# Side-chain variants of a nanobody against a Burkholderia DUF3455 domain-containing protein

Target sequence: HDATVPDSLRGAHAEAWQETLMAVGDQVYRCRRVPAQAADTPGASAGDTLRWLPYGPEATLVDARGRSVGALTPGRYFLAHDGSFAVGKTEAATIVDASALPWVRYTIAASTRARGGRDGRMTRVSTVIRINTRGGLPASDSCRLEGTQLYVPYFATYLVYRPAAAAR

Starting nanobody (VHH): QVQLQESGGGLVQPGGSLRLSCAASGFTLDDGLMSWVRQAPGEGREWVSSINLESGSTYYADSVKGRFTIARDNVKNTLYLLMDSLKSDDTAVYYCARIPSPDETLSWGQGTQVTVSS

Backbone model:
Amino acid sequence: HDATVPDSLRGAHAEAWQETLMAVGDQVYRCRRVPAQAADTPGASAGDTLRWLPYGPEATLVDARGRSVGALTPGRYFLAHDGSFAVGKTEAATIVDASALPWVRYTIAASTRARGGRDGRMTRVSTVIRINTRGGLPASDSCRLEGTQLYVPYFATYLVYRPAAAAR
Amino acid sequence: QVQLQESGGGLVQPGGSLRLSCAASGFTLDDGLMSWVRQAPGEGREWVSSINLESGSTYYADSVKGRFTIARDNVKNTLYLLMDSLKSDDTAVYYCARIPSPDETLSWGQGTQVTVSS
């Protein structure tokens, strides 16, 4: 699992791989007005640039056997069908294939138990690493109508980690 | 500043129904993710349902799928959880949450108690 992870995305401390999930879905963008940046177009005047700004992924999480086990939603929420969830914070990113979304290390800011206080899929998850990304980038940075959304198909592998037991 | 206030809980018999409300202030229910999370005594928090406010997509934990419905009313700026076929296992304090980026603290309401008892 760790052999495919670039050094820039690896953790410094021992972390135990728990599970590999695939995400199948879309990277979502919203058309937003942003200030003009060219030297010949100062300030926010008539001619402001409309651009696709990332909103986040919206995807089904699938286990190694092809079963739907949860969802990944904007805001970096990893929601498991068993009722556990984890909230990620982007810690590091690297571009591996410029035609696809970057690979990312997420530190988990919050994680919960499943129904009945049992350990769930997302319980005590400490790190998630997105690798093997495909797609997710818009064909153009610009958009024409403010407030519209763009869904760009993407696929990725998510490596799920928990804190390791003390090494011997 | 985001504020969330849950209401609509109460005592109900098994098989009964309730509608929970979450009144939102400090933001408009037009984008982002809103969620319901519950916590029974002595247990951890359990995710119940979410709605993506932009797409309208809804998500449910297996324990409530087919029985609970998440919905929103943009005019009243209110999130709902419609609960049908309630079971004793559904007894918990229910919280709504505005799920911000991980660089911001999660915002939770004070919760509303649901008790399913014969």
């Amino acid at each position: 699992h760790d052999a495919t992870v670039p050094d820039s995305l690896r953790g410094a401390h021992a972390e135990a791989w728990q599970e590999t999930l695939m995400a199948v879905g879309d990277q979502v963008y919203r058309c937003r007005r942003v200030p003009a940046q060219a030297a010949d177009t100062p300030g926010a005047s008539a001619g402001d640039t409309l651009r696709w700004l990332p909103y986040g992924p919206e995807a089904t999480l699938v286990d190694a056997r092809g079963r739907s086990v949860g969802a990944l939603t904007p805001g970096r929420y990893f929601l498991a069908h068993d009722g556990s969830f984890a909230v990620g914070k982007t810690e590091a990113a690297t571009i591996v294939d410029a035609s696809a979304l970057p690979w990312v290390r997420y530190t988990i800011a919050a994680s919960t138990r499943a129904r009945g206080g049992r350990d769930g899929r997302m319980t005590r998850v400490s790190t998630v690493i997105r690798i093997n990304t495909r797609g997710g980038l818009p064909a153009s940075d610009s958009c024409r109508l403010e407030g519209t959304q763009l869904y760009v198909p993407y696929f990725a592998t998510y490596l799920v980690y928990r804190p390791a037991a003390a090494a011997r | 500043q985001v504020q969330l206030q849950e209401s609509g809980g109460g005592l109900v018999q098994p098989g009964g129904s309730l509608r929970l409300s979450c009144a939102a202030s400090g933001f408009t229910l037009d984008d982002g993710l809103m969620s319901w999370v519950r916590q029974a005594p002595g247990e951890g928090r359990e995710w119940v349902s979410s709605i993506n406010l932009e797409s309208g997509s809804t998500y449910y934990a297996d324990s409530v799928k087919g029985r609970f419905t998440i919905a929103r009313d943009n005019v009243k700026n209110t999130l709902y959880l419609l609960m049908d076929s309630l079971k004793s296992d559904d007894t918990a304090v229910y919280y709504c949450a505005r799920i911000p980026s991980p660089d911001e603290t999660l915002s939770w309401g004070q919760g509303t108690q649901v008790t399913v008892s014969s």

The site lies mainly on the target's strands. The nanobody's CDR2 meets target R30, Y55, E58 and T73, while CDR3 lies against target Y77 and V87. The framework also takes part: its W47 rests on target L79 and F85, and its D89 pairs with R115 in a target loop. Residues are numbered sequentially along each chain, not by an antibody scheme. All structures and effects described here are computed, and nothing has been measured.

## S101E

The first step places a glutamate in CDR3, and predicted affinity decreases. Binder S101 has no stable contact to lose, and the variant cannot be placed reliably on the target, so the contacts leave the decrease unexplained. The starting design remains the current lead.

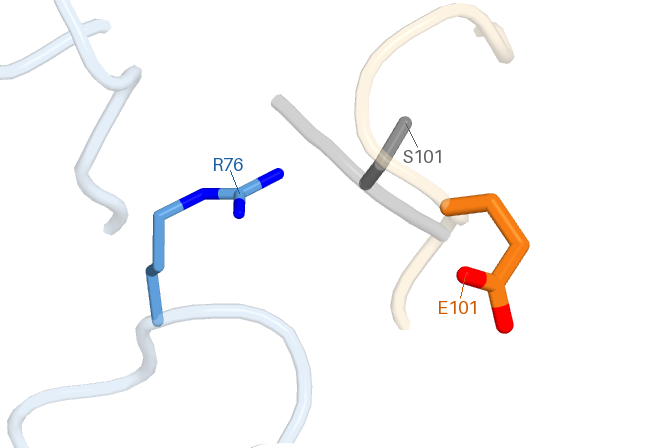
S101E is overlaid on the earlier pose near target R76, with the old side chain gray, the new one orange and the target blue. Each close-up shows one of several predicted models, with close polar atoms joined by dashes; only those that persist from model to model count as bonds in the text.

## G32H

With G32H in CDR1, predicted affinity is essentially unchanged, and the edit is not kept. The glycine backbone hydrogen-bonds to target Y55, whereas histidine makes no lasting contact, which suggests that this bond contributes little.

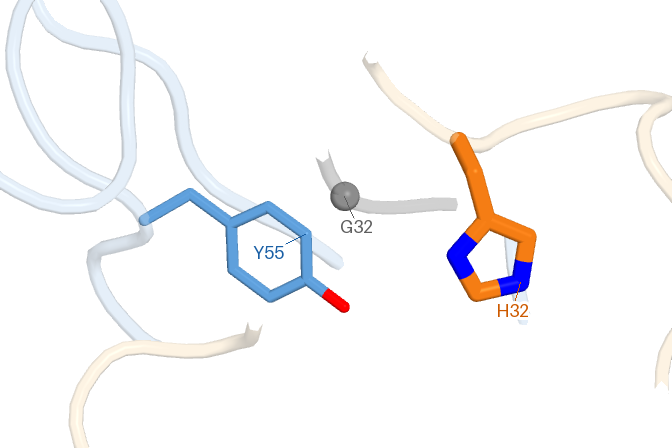
G32H is shown beside target Y55.

## S55F

Predicted affinity increases greatly with S55F in CDR2, and this variant becomes the current lead. Serine's hydrogen bond to target E58 gives way to a ring packed against target V28, Y55, P74 and Q149. Covering this largely nonpolar patch is probably worth more than the polar contact it replaces.

Nearby, binder N52 gains hydrogen bonds to target T73 and the P74 backbone, and binder Y59 also bonds to T73. CDR1 gives up contacts with target R30, Y55 and T73.

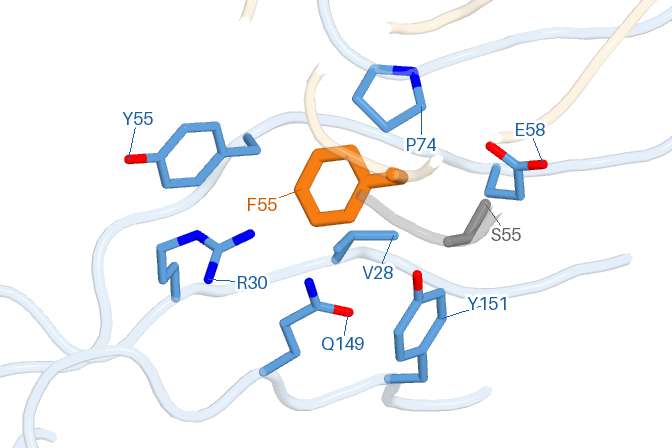
S55F is shown among target V28, Y55, E58, P74 and Q149.

## F55Y + Y59V + L106M

Combining F55Y and Y59V in CDR2 with L106M in CDR3 sharply decreases predicted affinity. In the current lead, binder Y59 hydrogen-bonds to target E58 and T73 and lies against A71, T73 and L79, while binder L106 has no regular partner. Valine lacks tyrosine's reach and hydroxyl, and F55Y adds polarity to a packing side chain. Either could be costly, but the variant has no dependable pose and no edit is isolated.

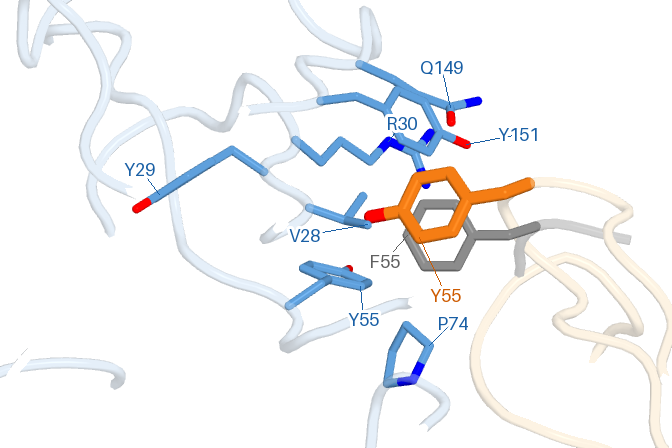
F55Y is shown with target V28, Y55, P74 and Q149.

## N52S

N52S alone produces a large decrease in predicted affinity. This CDR2 asparagine bonds to target T73 and the P74 backbone, which the shorter serine apparently cannot reach. Binder Y59 also loses its bond to T73, and new packing of binder L33 on target L79 and binder P102 on target G88 does not compensate.

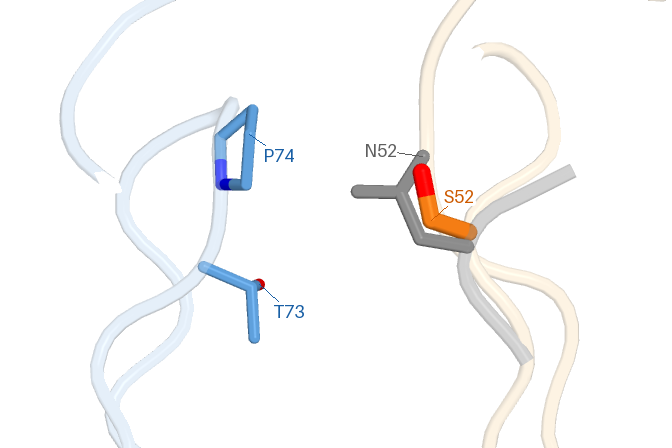
N52S is shown next to target T73 and P74.

## F55Y + Y59F + E104R

Under F55Y + Y59F + E104R, predicted affinity decreases steeply. The CDR2 edits add a hydroxyl to the ring beside target P74 and remove the one that bonds to target E58 and T73. The CDR3 edit reverses a charge that has no consistent partner. The modelled placement is too uncertain to show which change matters.

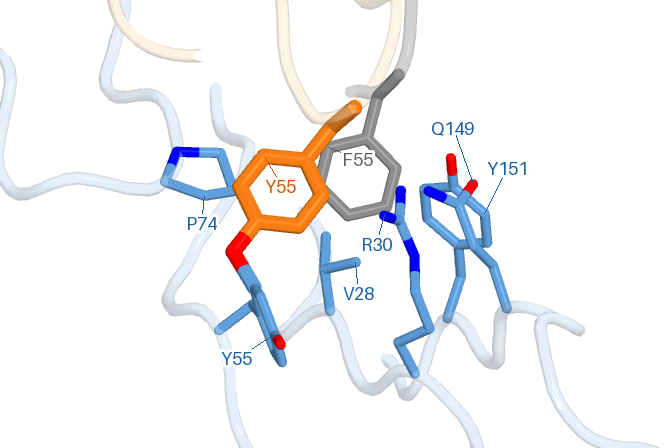
F55Y is drawn with target V28, R30, Y55 and P74.

## L33W

Enlarging a CDR1 side chain through L33W greatly decreases predicted affinity. Leucine sits against target Y77, whereas the tryptophan variant finds no convincing pose. The indole may be too bulky for this space.

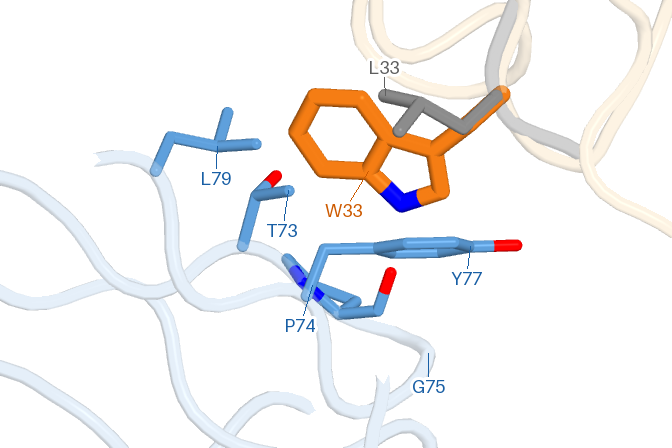
L33W is overlaid on the earlier pose among target T73, Y77 and L79.

## F55I + T105D + L106I

Predicted affinity increases with F55I + T105D + L106I, and all three edits pass into the current lead. Isoleucine keeps the packing on target Y55 and P74, leaves V28 and Q149, and meets E58. In CDR3, neither threonine nor aspartate at 105 holds a contact, and I106 only grazes target A110. The gain cannot be assigned to one edit, but binder position 55 evidently need not be aromatic.

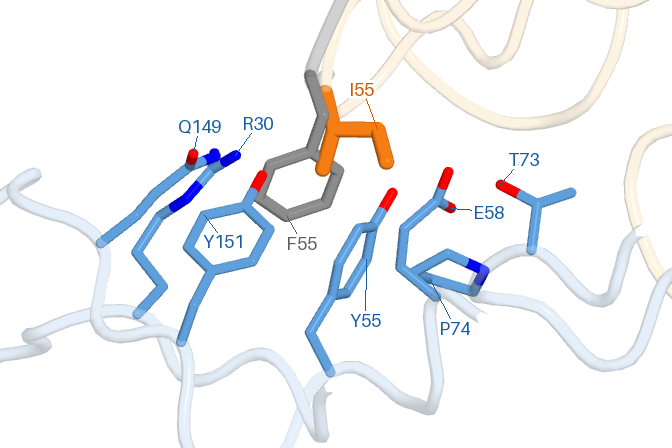
F55I is shown with target Y55, E58, P74 and Q149.

## Y59R

Y59R decreases predicted affinity and is set aside. Arginine forms a salt bridge with target E58, bonds to T60 and still touches A71, but lacks tyrosine's contacts with T73 and L79. The pose shifts, and binder N52 and I55 both lose hold of target P74. The charge pair and some new packing elsewhere seem insufficient to repay these losses.

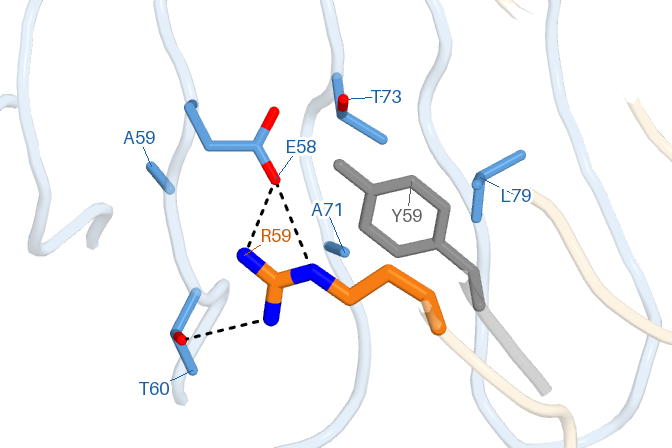
Y59R is shown with target E58, T60, A71, T73 and L79.

## L33I

L33I leaves predicted affinity about level, so leucine stays. Both isomers rest on target Y77, consistent with a position that accepts different branching at the same size.

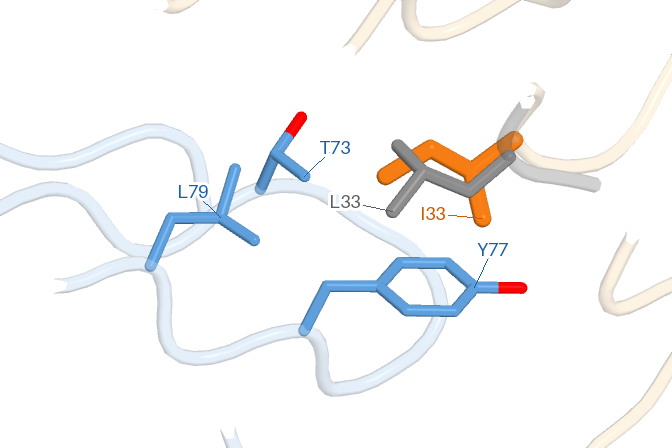
L33I is shown beside target T73, Y77 and L79.

## D103N

Neutralizing a CDR3 charge with D103N has no appreciable effect on predicted affinity. A salt bridge to target K89 becomes a hydrogen bond to the same lysine, which appears to serve about as well. The current lead retains aspartate.

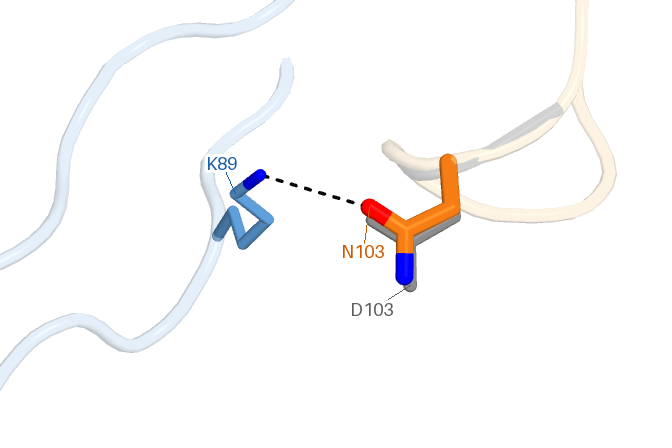
D103N is shown with target K89.

## N52T + Y59F + S101G

A large decrease in predicted affinity follows N52T + Y59F + S101G. Threonine merely brushes target E58 and P74, without asparagine's hydrogen bonds. Phenylalanine preserves the ring packing but cannot bond to target E58 or T73. Binder residue 101 skims target Y77 before and after, while binder I55 leaves target P74 and binder I99 leaves target F85. The loss of CDR2 hydrogen bonds is a plausible cause, though the edits are not separated.

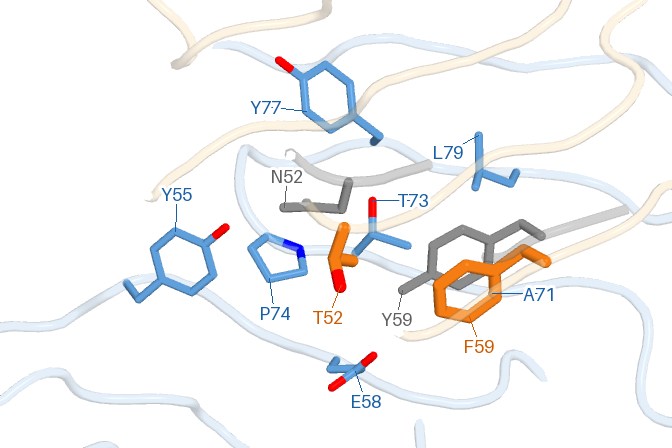
Y59F and N52T are shown with target E58, A71, T73, P74 and L79.

## N52S in the I55 background

Applied to the current lead, N52S again decreases predicted affinity. Serine makes only glancing contact with target T73 in place of the bonds to T73 and P74, and binder I55 slips off P74. Asparagine thus seems to help seat its neighbours, and it is retained.

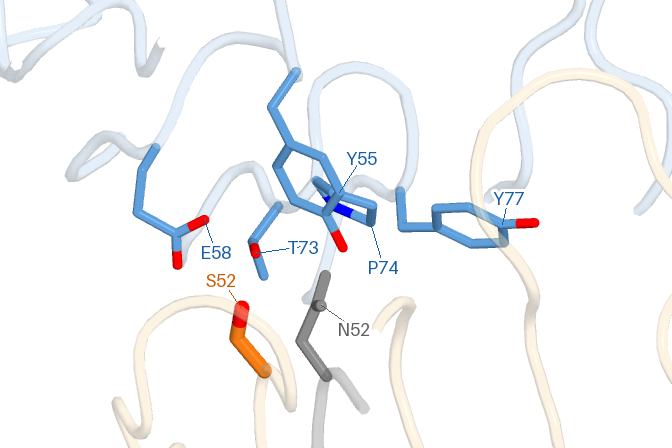
N52S is drawn with target E58, T73, P74 and Y77.

## E54D

Shortening a CDR2 side chain through E54D increases predicted affinity, and the variant takes over as the current lead. Both residues lie against target Y55 and bond through their backbone to target R30. Aspartate loses the salt bridge to R30, but its backbone gains a hydrogen bond to target Q149. The shorter side chain may let the loop settle more favorably.

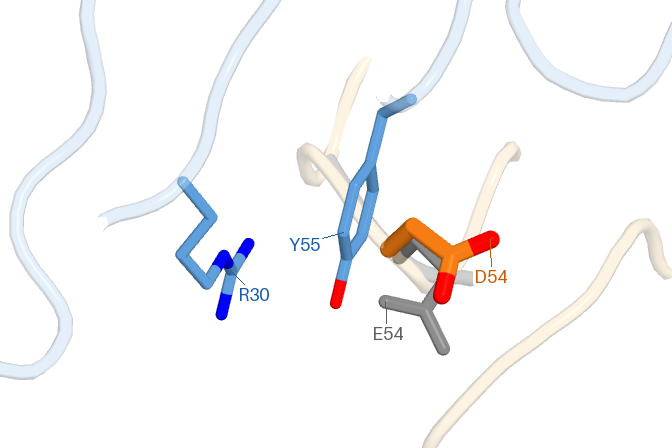
E54D is shown with target R30 and Y55.

## I55S

When I55S restores the starting serine, predicted affinity decreases sharply, so isoleucine stays. Packing against target E58 and P74 is replaced by a hydrogen bond to E58. Binder N52, Y59 and R45 lose bonds to target P74, T73 and R113, respectively. Although binder D54 gains a salt bridge to target R30 and a bond to target Y55, these apparently cannot replace a nonpolar side chain at binder position 55.

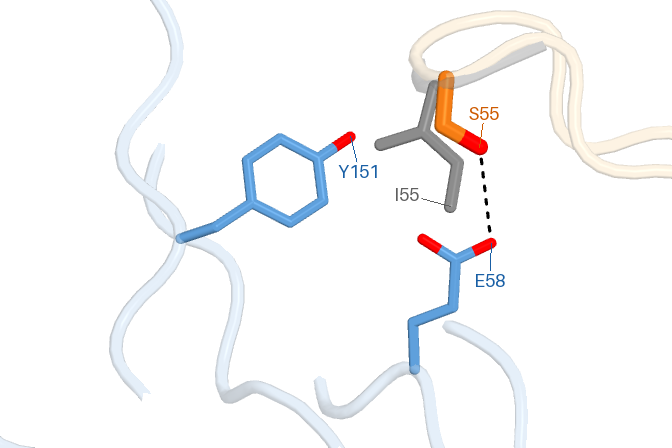
I55S is shown near target E58 and Y151, with the old binder overlaid on the new pose.

## I55H + S101R + D103L

Together, I55H + S101R + D103L strongly decrease predicted affinity. Histidine brings polarity where isoleucine meets target P74, arginine adds bulk and charge near target Y77, and leucine cannot form aspartate's salt bridge with target K89. No trustworthy pose emerges, so their individual effects remain unresolved.

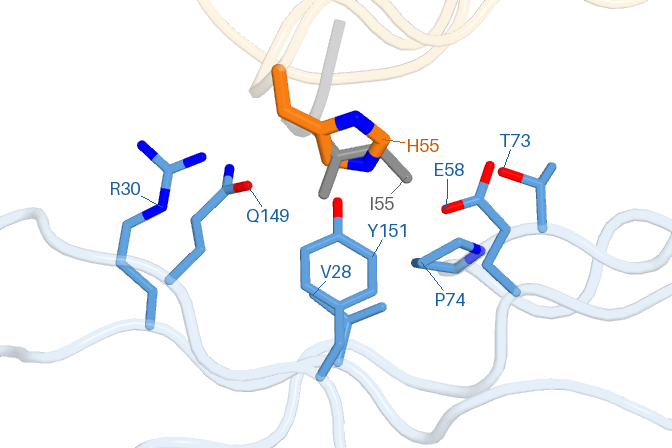
I55H is overlaid on the earlier pose among target V28, E58, P74 and Q149.

## The best design: E54D + S55I + T105D + L106I

The highest-ranked variant has a confidently modelled interface and a predicted affinity far above that of the start.

Its sequence is: QVQLQESGGGLVQPGGSLRLSCAASGFTLDDGLMSWVRQAPGEGREWVSSINLDIGSTYYADSVKGRFTIARDNVKNTLYLLMDSLKSDDTAVYYCARIPSPDEDISWGQGTQVTVSS

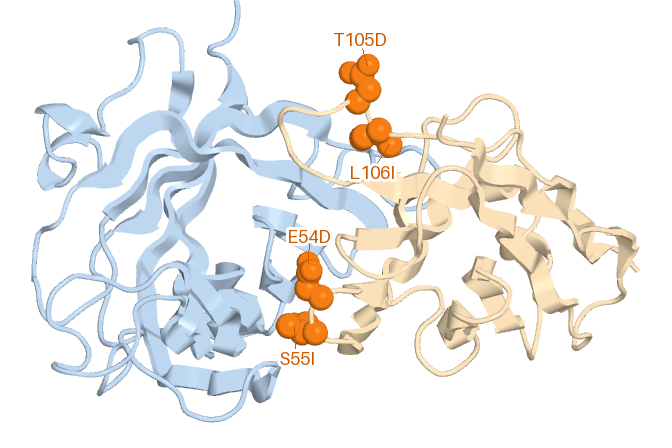
The whole complex shows the target in pale blue and the binder in pale orange, with side chains that differ from the start as orange spheres.

## What the target wants from a binder

The predictions favor a CDR2 that combines nonpolar packing with hydrogen bonds around target E58, T73 and P74. Binder position 55 does best with isoleucine or phenylalanine against P74, position 52 with an asparagine that reaches T73 and the P74 backbone, and position 59 with a tyrosine offering both ring and hydroxyl. At 54, aspartate is preferred to glutamate.

Beyond CDR2, a medium-sized aliphatic residue at binder position 33 suits target Y77, and either aspartate or asparagine at 103 suits target K89. Binder W47, D89, I99 and P102 also carry the modelled interface, although they are never varied.

The predictions argue against serine at binder positions 52 and 55, tryptophan at 33, arginine at 59 and glutamate at 101. Tyrosine and histidine at 55 are doubtful, but appear only alongside other edits. On this surface, a salt bridge is not expected to be worth giving up the packing and hydrogen bonds around target T73 and P74.